# Reading a minibinder interface on Ribonuclease VapC

A phenylalanine on one of the target's helices was the most distinctive residue of this site, forming a nonpolar patch with a leucine and an alanine amid arginines and acidic side chains. The target was Ribonuclease VapC from Sphingomonadales, or possibly one domain of it, and the binder was a helical minibinder of 91 residues. All structures and effects on binding described here were inferred by computation, and none was observed in an experiment.

Target sequence: MIGVMVTPAGVPPDPMYMLDTNVCIDFARARSENLRDKMRENFASGLAISAITLSELRVGARESGDDTRDDELLDTLIRLIDVHSYDDAAADAYGRIARQIGIRRRNFDRLIAAHAVSLGLTLITRNAADFADVPGLTVENWTL

Starting binder sequence: MSKKEKKKRRADKRELVKIATEALAVLEKDPEKAFKILSKLEGNPYAKDAEAVMKYAAKNPKIRKKVKEVLKDAKKKFKKEEKEEKKKKKK

Predicted complex (target, then binder):
Amino acid sequence: MIGVMVTPAGVPPDPMYMLDTNVCIDFARARSENLRDKMRENFASGLAISAITLSELRVGARESGDDTRDDELLDTLIRLIDVHSYDDAAADAYGRIARQIGIRRRNFDRLIAAHAVSLGLTLITRNAADFADVPGLTVENWTL
Amino acid sequence: MSKKEKKKRRADKRELVKIATEALAVLEKDPEKAFKILSKLEGNPYAKDAEAVMKYAAKNPKIRKKVKEVLKDAKKKFKKEEKEEKKKKKK
């Protein structure tokens, strides 16, 4: 039975999408008009990030050389969407996924993917192929 | 970014914050009026983003509170920058 979560009046349904870290940065740097359009179209459906993504953004150093600390647009985005704590359900999903696909190298991308699986969220990423081996994960690339 | 481009971006953000604040103030009582106010952002590069956020805020009290706090903080920042600019011009 697919449970439809009907929230009380004035409370929206749970978010449907989890943005990975690179998508947040791409949005803030205006690197894709399609991404910006997709985020606008789906904002009312609910956007979220993992606390792991927040941690990465708070470190500041990025592969592009950009510093994500004190970025006004990123700060605004984070304040307007849901930030999910990485809890024991996320950790349980990670353990199951790691055993199933034989994860040899741990990285934040895999933690974020497991988090999305544990919440039943679709992961938004520009690198869908990197997640093709993750069981139970639905992935979309909004930069296409 | 050139000095001219930075000045325009700041002007666009000031307009966004002003108009969005006015729209938010009436959003609960009169959503139609709120979106009419918001339409004054026509031509602003943030207009579509503001519309999307305000539509969600109309349906969601938690997001309405978050938007109010974001706009309040943005207004404080512009007031602080304006004071600092006046000090520089006096020198």
């Amino acid at each position: 039975m697919i449970g439809v979560m009907v929230t009380p009046a004035g409370v929206p349904p749970d978010p449907m999408y989890m943005l990975d870290t690179n998508v947040c940065i791409d949005f803030a740097r205006a690197r894709s008009e399609n991404l910006r359009d997709k985020m606008r179209e789906n904002f009312a459906s609910g956007l979220a990030i993992s606390a792991i993504t927040l941690s990465e953004l708070r470190v500041g150093a990025r592969e592009s050389g950009d510093d994500t600390r004190d970025d006004e647009l990123l700060d605004t985005l984070i304040r307007l969407i849901d930030v999910h704590s990485y809890d024991d359900a996320a950790a349980d999903a990670y353990g199951r996924i790691a055993r199933q696909i034989g994860i040899r190298r741990r990285n934040f991308d895999r933690l974020i993917a497991a988090h999305a699986v544990s919440l039943g969220l679709t992961l938004i990423t520009r690198n869908a192929a990197d997640f093709a081996d993750v069981p139970g994960l639905t992935v979309e690339n909004w930069t296409l | 970014m050139s000095k001219k481009e930075k000045k325009k971006r700041r002007a666009d953000k000031r307009e966004l914050v002003k108009i969005a604040t006015e729209a938010l103030a009436v959003l609960e009582k009169d959503p139609e009026k709120a979106f009419k106010i918001l339409s004054k952002l026509e031509g602003n590069p943030y207009a579509k983003d503001a519309e999307a956020v305000m539509k969600y805020a109309a349906k969601n009290p938690k997001i309405r509170k978050k938007v109010k706090e974001v706009l309040k903080d943005a207004k404080k920042k512009f007031k602080k920058e304006e004071k600092e600019e006046k000090k520089k011009k006096k020198k």

In the starting complex, helix 3 of the binder covered the nonpolar patch, with Val53 against target Phe43 and Leu80, and Tyr56 against target Phe43 and Ala44. On the same helix, Asp49 formed salt bridges with target Arg36 and Arg40. Binder helix 4 paired Lys66 with target Asp82, Asp73 with target Arg79, and Lys77 with target Glu72, which Lys13 of binder helix 1 also reached. Each new design was made from the best design so far and compared with it.

## Helix 3 and the turn into helix 4

The first design combined Y56S with I63D, and by the model it was far less likely to bind than the start. Binder Tyr56 had rested on target Phe43 and Ala44, while Ile63, in binder helix 4, had only grazed target Leu80. The variant could not be placed on the target with confidence. Serine cannot cover the area of an aromatic ring, and aspartate is a poor neighbour for leucine, so either substitution could have contributed.

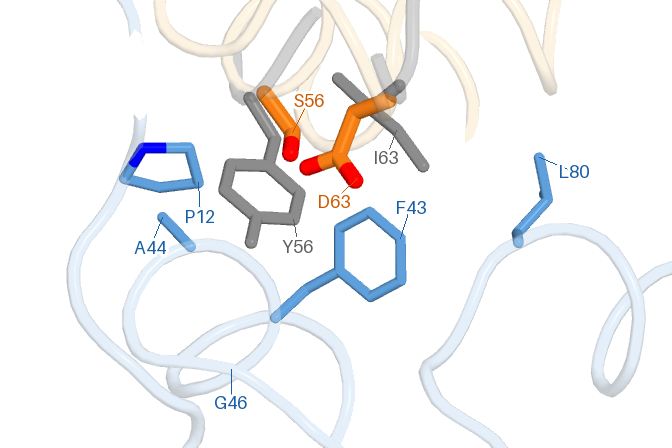
Y56S and I63D laid onto the earlier pose, with old side chains in gray, new ones in orange, and target residues, including Phe43, Ala44 and Leu80, in blue. Only one of the repeated predictions is pictured each time, with dashes for its possible hydrogen bonds; a bond that most other predictions lack is treated as absent in the text.

N60D, in the loop after helix 3, made the binder less likely to bind in the model. Binder Asn60 had lain against target Pro12, and with aspartate there no reliable pose emerged. The two side chains are almost the same size, which pointed to the added charge or the lost hydrogen-bond donor. A proline offers nothing to compensate a carboxylate for giving up its surrounding water.

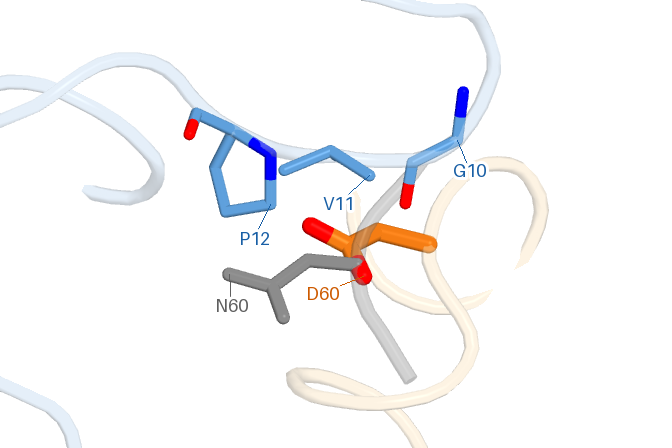
N60D with target Gly10, Val11 and Pro12.

With A52V, in helix 3, the model judged binding less likely. The methyl group of binder Ala52 had sat against target Arg40, and the position of the valine variant was uncertain. Valine branches close to the backbone and favors helices less than alanine does, so it may have crowded the arginine or unsettled the helix.

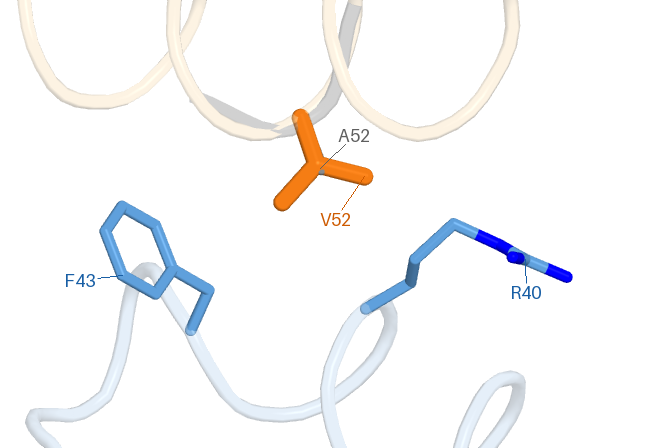
A52V laid onto the earlier pose, beside target Arg40 and Phe43.

The design carrying D49Q was far less likely to bind, by the model. Binder Asp49 had paired with both Arg36 and Arg40 of the target, and its replacement left no trustworthy pose. Arginines one helical turn apart can share a carboxylate placed between them. Glutamine can form hydrogen bonds, but it is longer and neutral, and probably could not fill that role. The starting binder remained the best design so far.

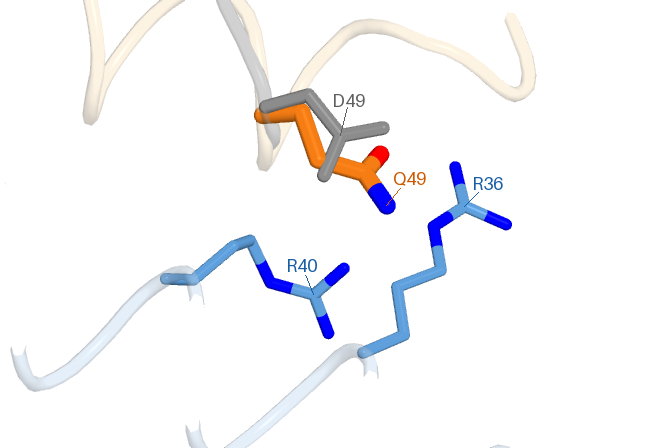
D49Q laid onto the earlier pose, with target Arg36 and Arg40.

## Helix 4 and its neighbouring helices

K66R and E69D were made together in helix 4, and the model found this design far more likely to bind. Binder Lys66 had leaned on target Leu80 and formed a salt bridge with target Asp82. Arg66 kept both interactions and added a hydrogen bond to the backbone of Leu80. Binder position 69 only brushed target Arg79, whether as glutamate or aspartate. Helix 1 of the binder also gained salt bridges, from Lys6 to target Asp67 and from Arg9 and Lys13 to target Asp70.

Arginine's broad guanidinium group can donate hydrogen bonds to a carboxylate and a backbone carbonyl at once, which offered a plausible explanation. The substitutions arrived together, however, so neither could be given the credit alone. Both were carried forward in the new best design so far.

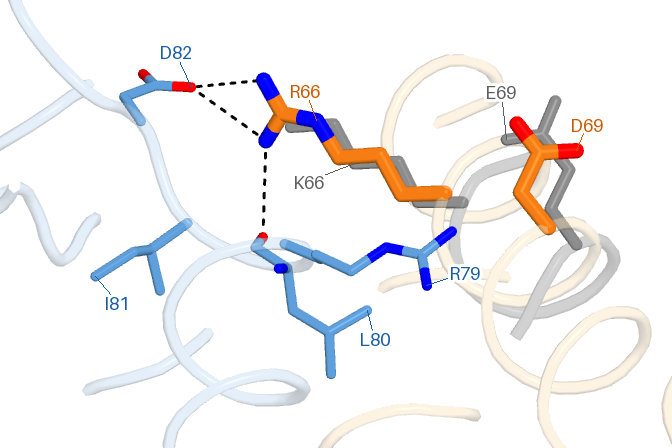
K66R and E69D with target Arg79, Leu80, Ile81 and Asp82.

Pairing K6I in helix 1 with K48M in helix 3 made predicted binding far less likely. Binder Lys6 had paired with target Asp67, and binder Lys48 had lain along target Arg40. Neither nonpolar replacement held a consistent contact, and the binder adopted a different pose. Losing the attraction to Asp67 may have mattered, but it could not be separated from the change beside Arg40.

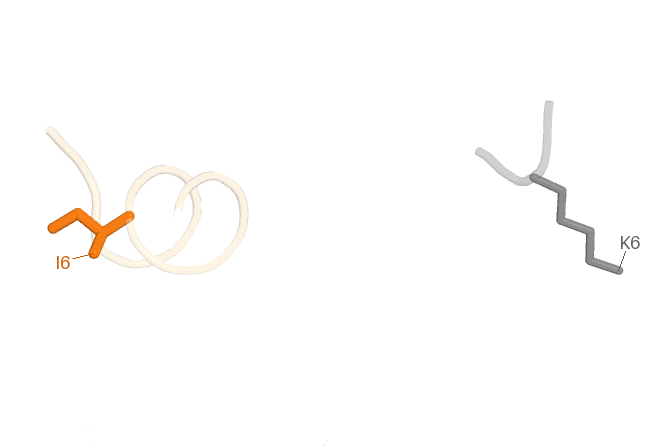
K6I, with the old binder laid onto the new pose and no target residue near enough to draw.

A design with D49E and R66F came out less likely to bind in the model. Here too the binder sat differently. Its Glu49 paired with target Arg79 instead of Arg36 and Arg40, while its Phe66 settled among target Phe27, Phe43 and Leu80, without the arginine's backbone hydrogen bond or its bridge to Asp82. Each new side chain found chemically sensible partners, but these apparently did not make up for the arrangement that was lost.

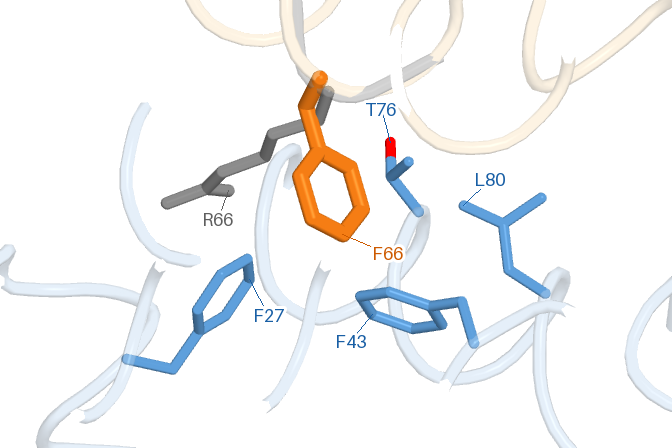
R66F, with the old binder laid onto the new pose, among target Phe27, Phe43, Thr76 and Leu80.

Y56K on its own left the binder far less likely to bind, according to the model. The tyrosine ring had covered target Phe43 and Ala44, and no dependable placement was found with lysine. A flexible chain ending in a charge was probably a poor stand-in for a flat ring on this nonpolar surface, in keeping with the earlier design that put serine here.

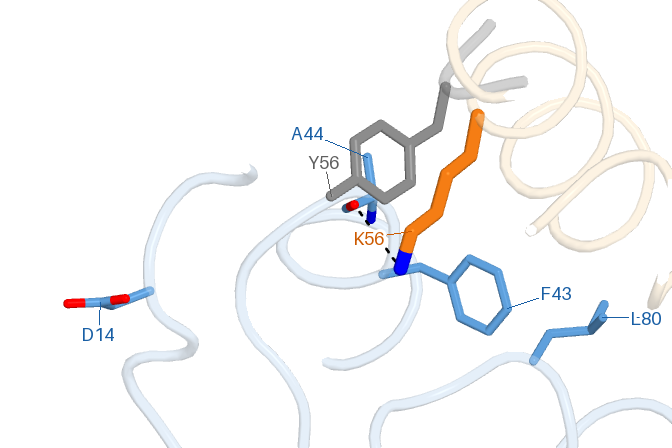
Y56K with target Asp14, Phe43, Ala44 and Leu80.

After R66A, the model rated binding far less likely. Binder Arg66 had engaged target Asp82 and both the side chain and backbone of target Leu80, whereas the alanine variant had no well-defined pose. A methyl group has neither the reach nor the polarity for those interactions. This single substitution showed that the prediction depended on position 66, although it did not compare arginine with the original lysine.

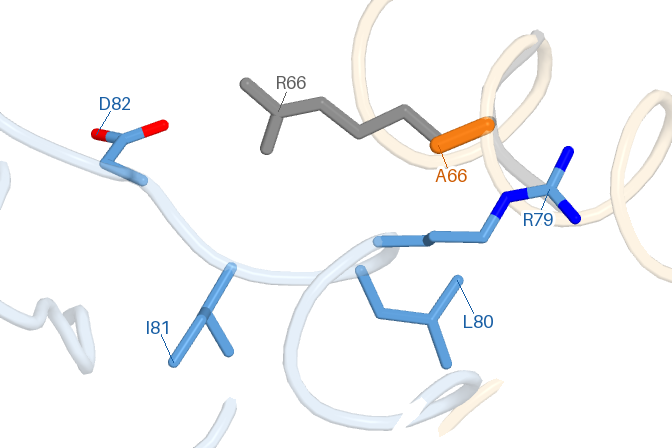
R66A laid onto the earlier pose, with target Arg79, Leu80, Ile81 and Asp82.

## The loop before helix 3 and the nonpolar patch

E42K, in the loop between helices 2 and 3, gave a design that was more likely to bind, by the model. Neither glutamate nor lysine at this position made lasting contact with the target. Elsewhere, binder Arg10 gained a salt bridge to target Glu72, and the backbone of binder Pro45 lost its hydrogen bond to target Arg36. The charge reversal may have acted through loop shape or longer-range electrostatics, but no direct contact explained it. This became the best design so far.

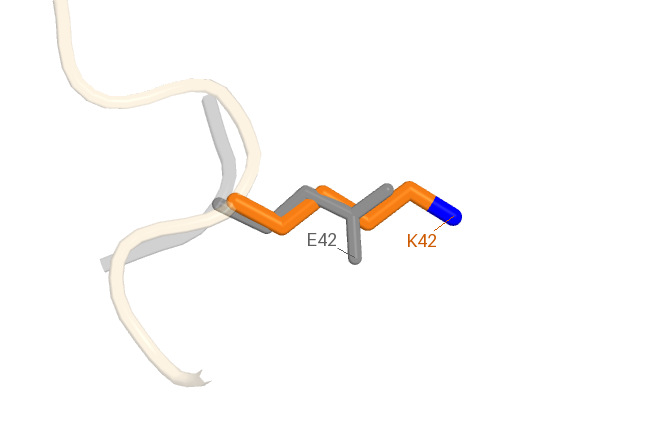
E42K, with no target residue close enough to be shown.

Y56K and R66K together were far less likely to bind in the model's estimate. They removed the binder's ring from target Phe43 and Ala44 and its guanidinium from target Leu80 and Asp82, and the resulting complex was too uncertain to interpret. Since Y56K alone had already caused a large drop, this design said little about the cost of returning to lysine at position 66.

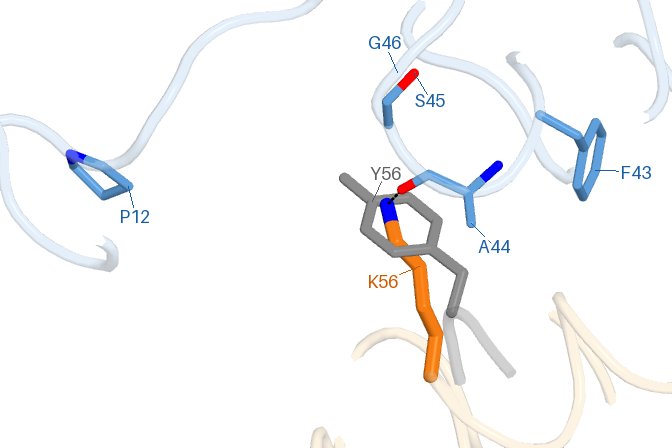
Y56K with target Pro12, Phe43, Ala44, Ser45 and Gly46.

The loop substitution P45Q made binding more likely, by the model. Binder Pro45 had by then only skimmed target Arg36, and Gln45 had no persistent target partner. In binder helix 1, Lys6 now also nestled against target Asp67. Replacing proline frees the backbone and might have let the helices settle differently, though the local contacts gave no clear reason. P45Q joined E42K, K66R and E69D in the best design so far.

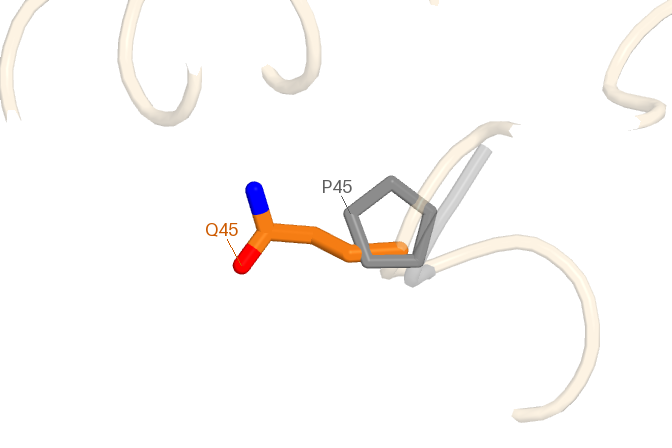
P45Q, with no target residue within drawing distance.

With K48Q and Y56H, both in helix 3, the modelled likelihood of binding was about unchanged. Binder Gln48 stayed against target Arg40, as the lysine had, and added a hydrogen bond to it. Binder His56 kept the tyrosine's contacts with target Phe43 and Ala44. Unlike serine or lysine, histidine preserves a flat aromatic ring, which suggested that the ring was the useful feature. A gain at one position could still have masked a loss at the other, and neither substitution was kept.

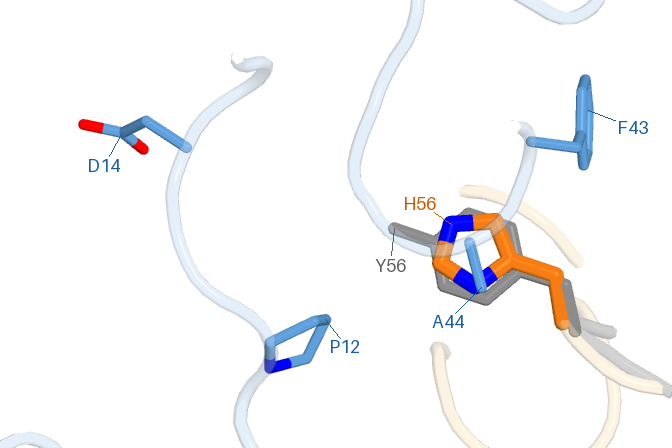
Y56H with target Pro12, Asp14, Phe43 and Ala44.

## The interface valines and the charged rim

V70M, in helix 4, produced a binder that the model found far less likely to bind. Binder Val70 had rested on target Arg79, and Met70 extended to target Thr76 and Leu80 as well. The wider contact did not itself explain the drop. Possibly the long, flexible side chain fitted poorly in a space suited to valine, since touching more residues need not mean fitting them better.

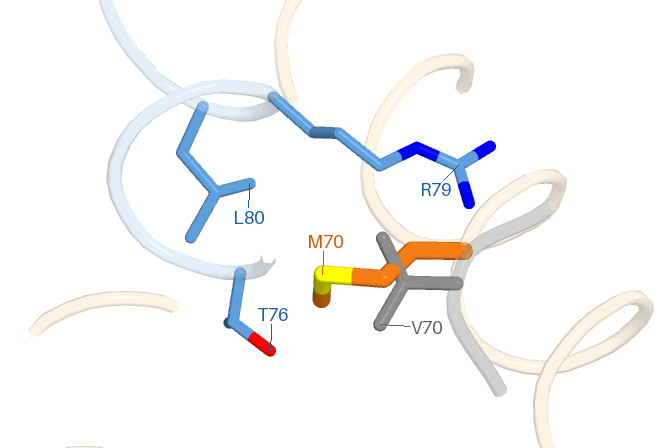
V70M with target Thr76, Arg79 and Leu80.

In helix 3, V53F made the design far less likely to bind, by the model. Binder Phe53 met target Phe43 and Leu80 just as the valine had, and binder Ala52 now touched Phe43 too. The chemistry remained nonpolar, so size was the likelier difficulty. A large ring in the middle of the patch may have disturbed the fit of the surrounding residues.

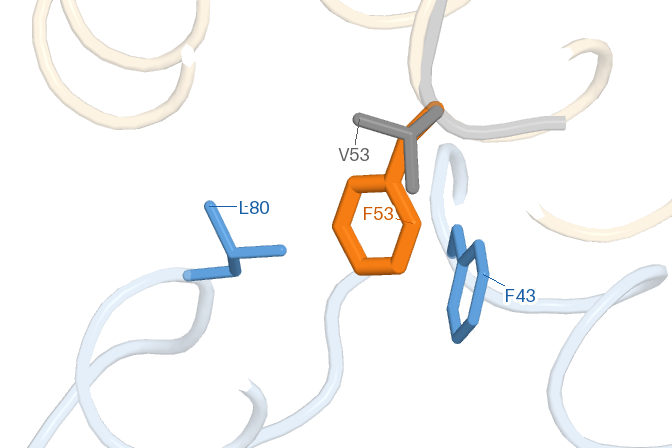
V53F with target Phe43 and Leu80.

R9I in helix 1, combined with F35M in helix 2, left the binder about as likely to bind in the model as before. Binder Arg9 had formed a salt bridge with target Asp70, which Ile9 scarcely reached, and binder position 35 had no stable target contact in either form. That bridge appeared dispensable, perhaps because binder Lys13 also paired with Asp70, although an offsetting effect of F35M could not be excluded. The pair was not carried forward.

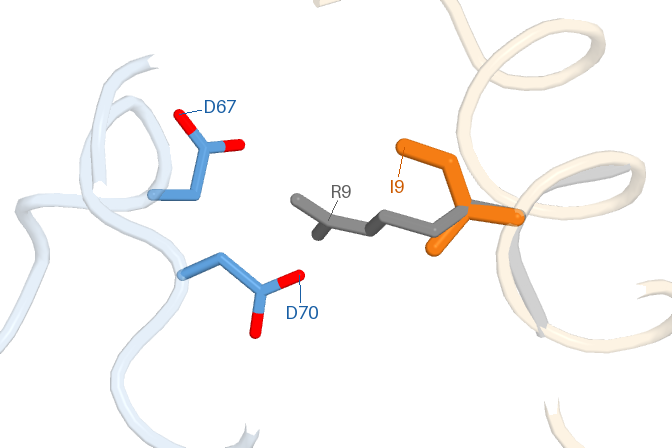
R9I with target Asp67 and Asp70.

When D73A was made in helix 4, binding became less likely by the model. Binder Asp73 had been the charge partner of target Arg79, and Ala73 made only glancing contact with it. Binder Val70 picked up a contact with target Leu80, but this apparently did not repay the loss of the salt bridge.

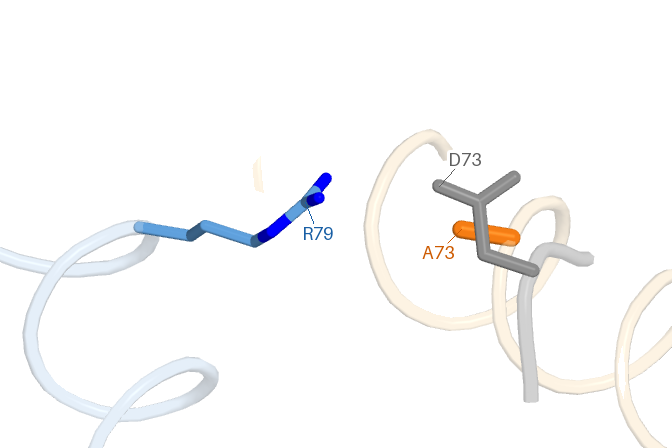
D73A with target Arg79.

## The interface as a whole

The best design overall carried E42K, P45Q, K66R and E69D. By the model it was far more likely to bind than the starting binder, and its interface was predicted with confidence.

Final binder sequence: MSKKEKKKRRADKRELVKIATEALAVLEKDPEKAFKILSKLKGNQYAKDAEAVMKYAAKNPKIRKRVKDVLKDAKKKFKKEEKEEKKKKKK

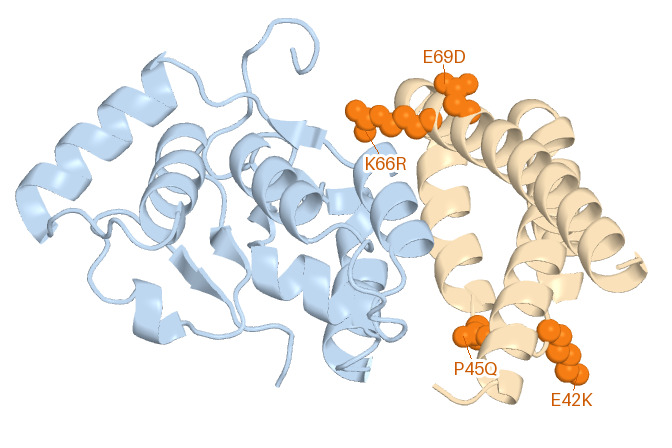
The whole final complex, with the target in pale blue, the binder in pale orange, and side chains that differ from the start as orange spheres.

On the nonpolar patch, the predictions favored an aromatic ring at binder position 56, over target Phe43 and Ala44. Tyrosine served, and histidine was tolerated alongside K48Q. They favored compact side chains nearby: binder Val53 on target Phe43 and Leu80, Ala52 on target Arg40, and Val70 on target Arg79.

Around that patch, they favored matched charges. Binder Asp49 answered target Arg36 and Arg40, binder Asp73 answered target Arg79, and binder Arg66 reached both target Asp82 and the backbone of Leu80. Basic residues on binder helix 1 faced target Asp67, Asp70 and Glu72, although Arg9 seemed replaceable. Lys42 and Gln45 were preferred in the binder's loop, for reasons that direct contacts did not reveal.

The changes to avoid, by these predictions, were enlarging binder positions 52, 53 or 70, giving up the ring at 56, neutralizing the acids at 49 or 73, cutting back the arginine at 66, and placing an acid at 60 beside target Pro12.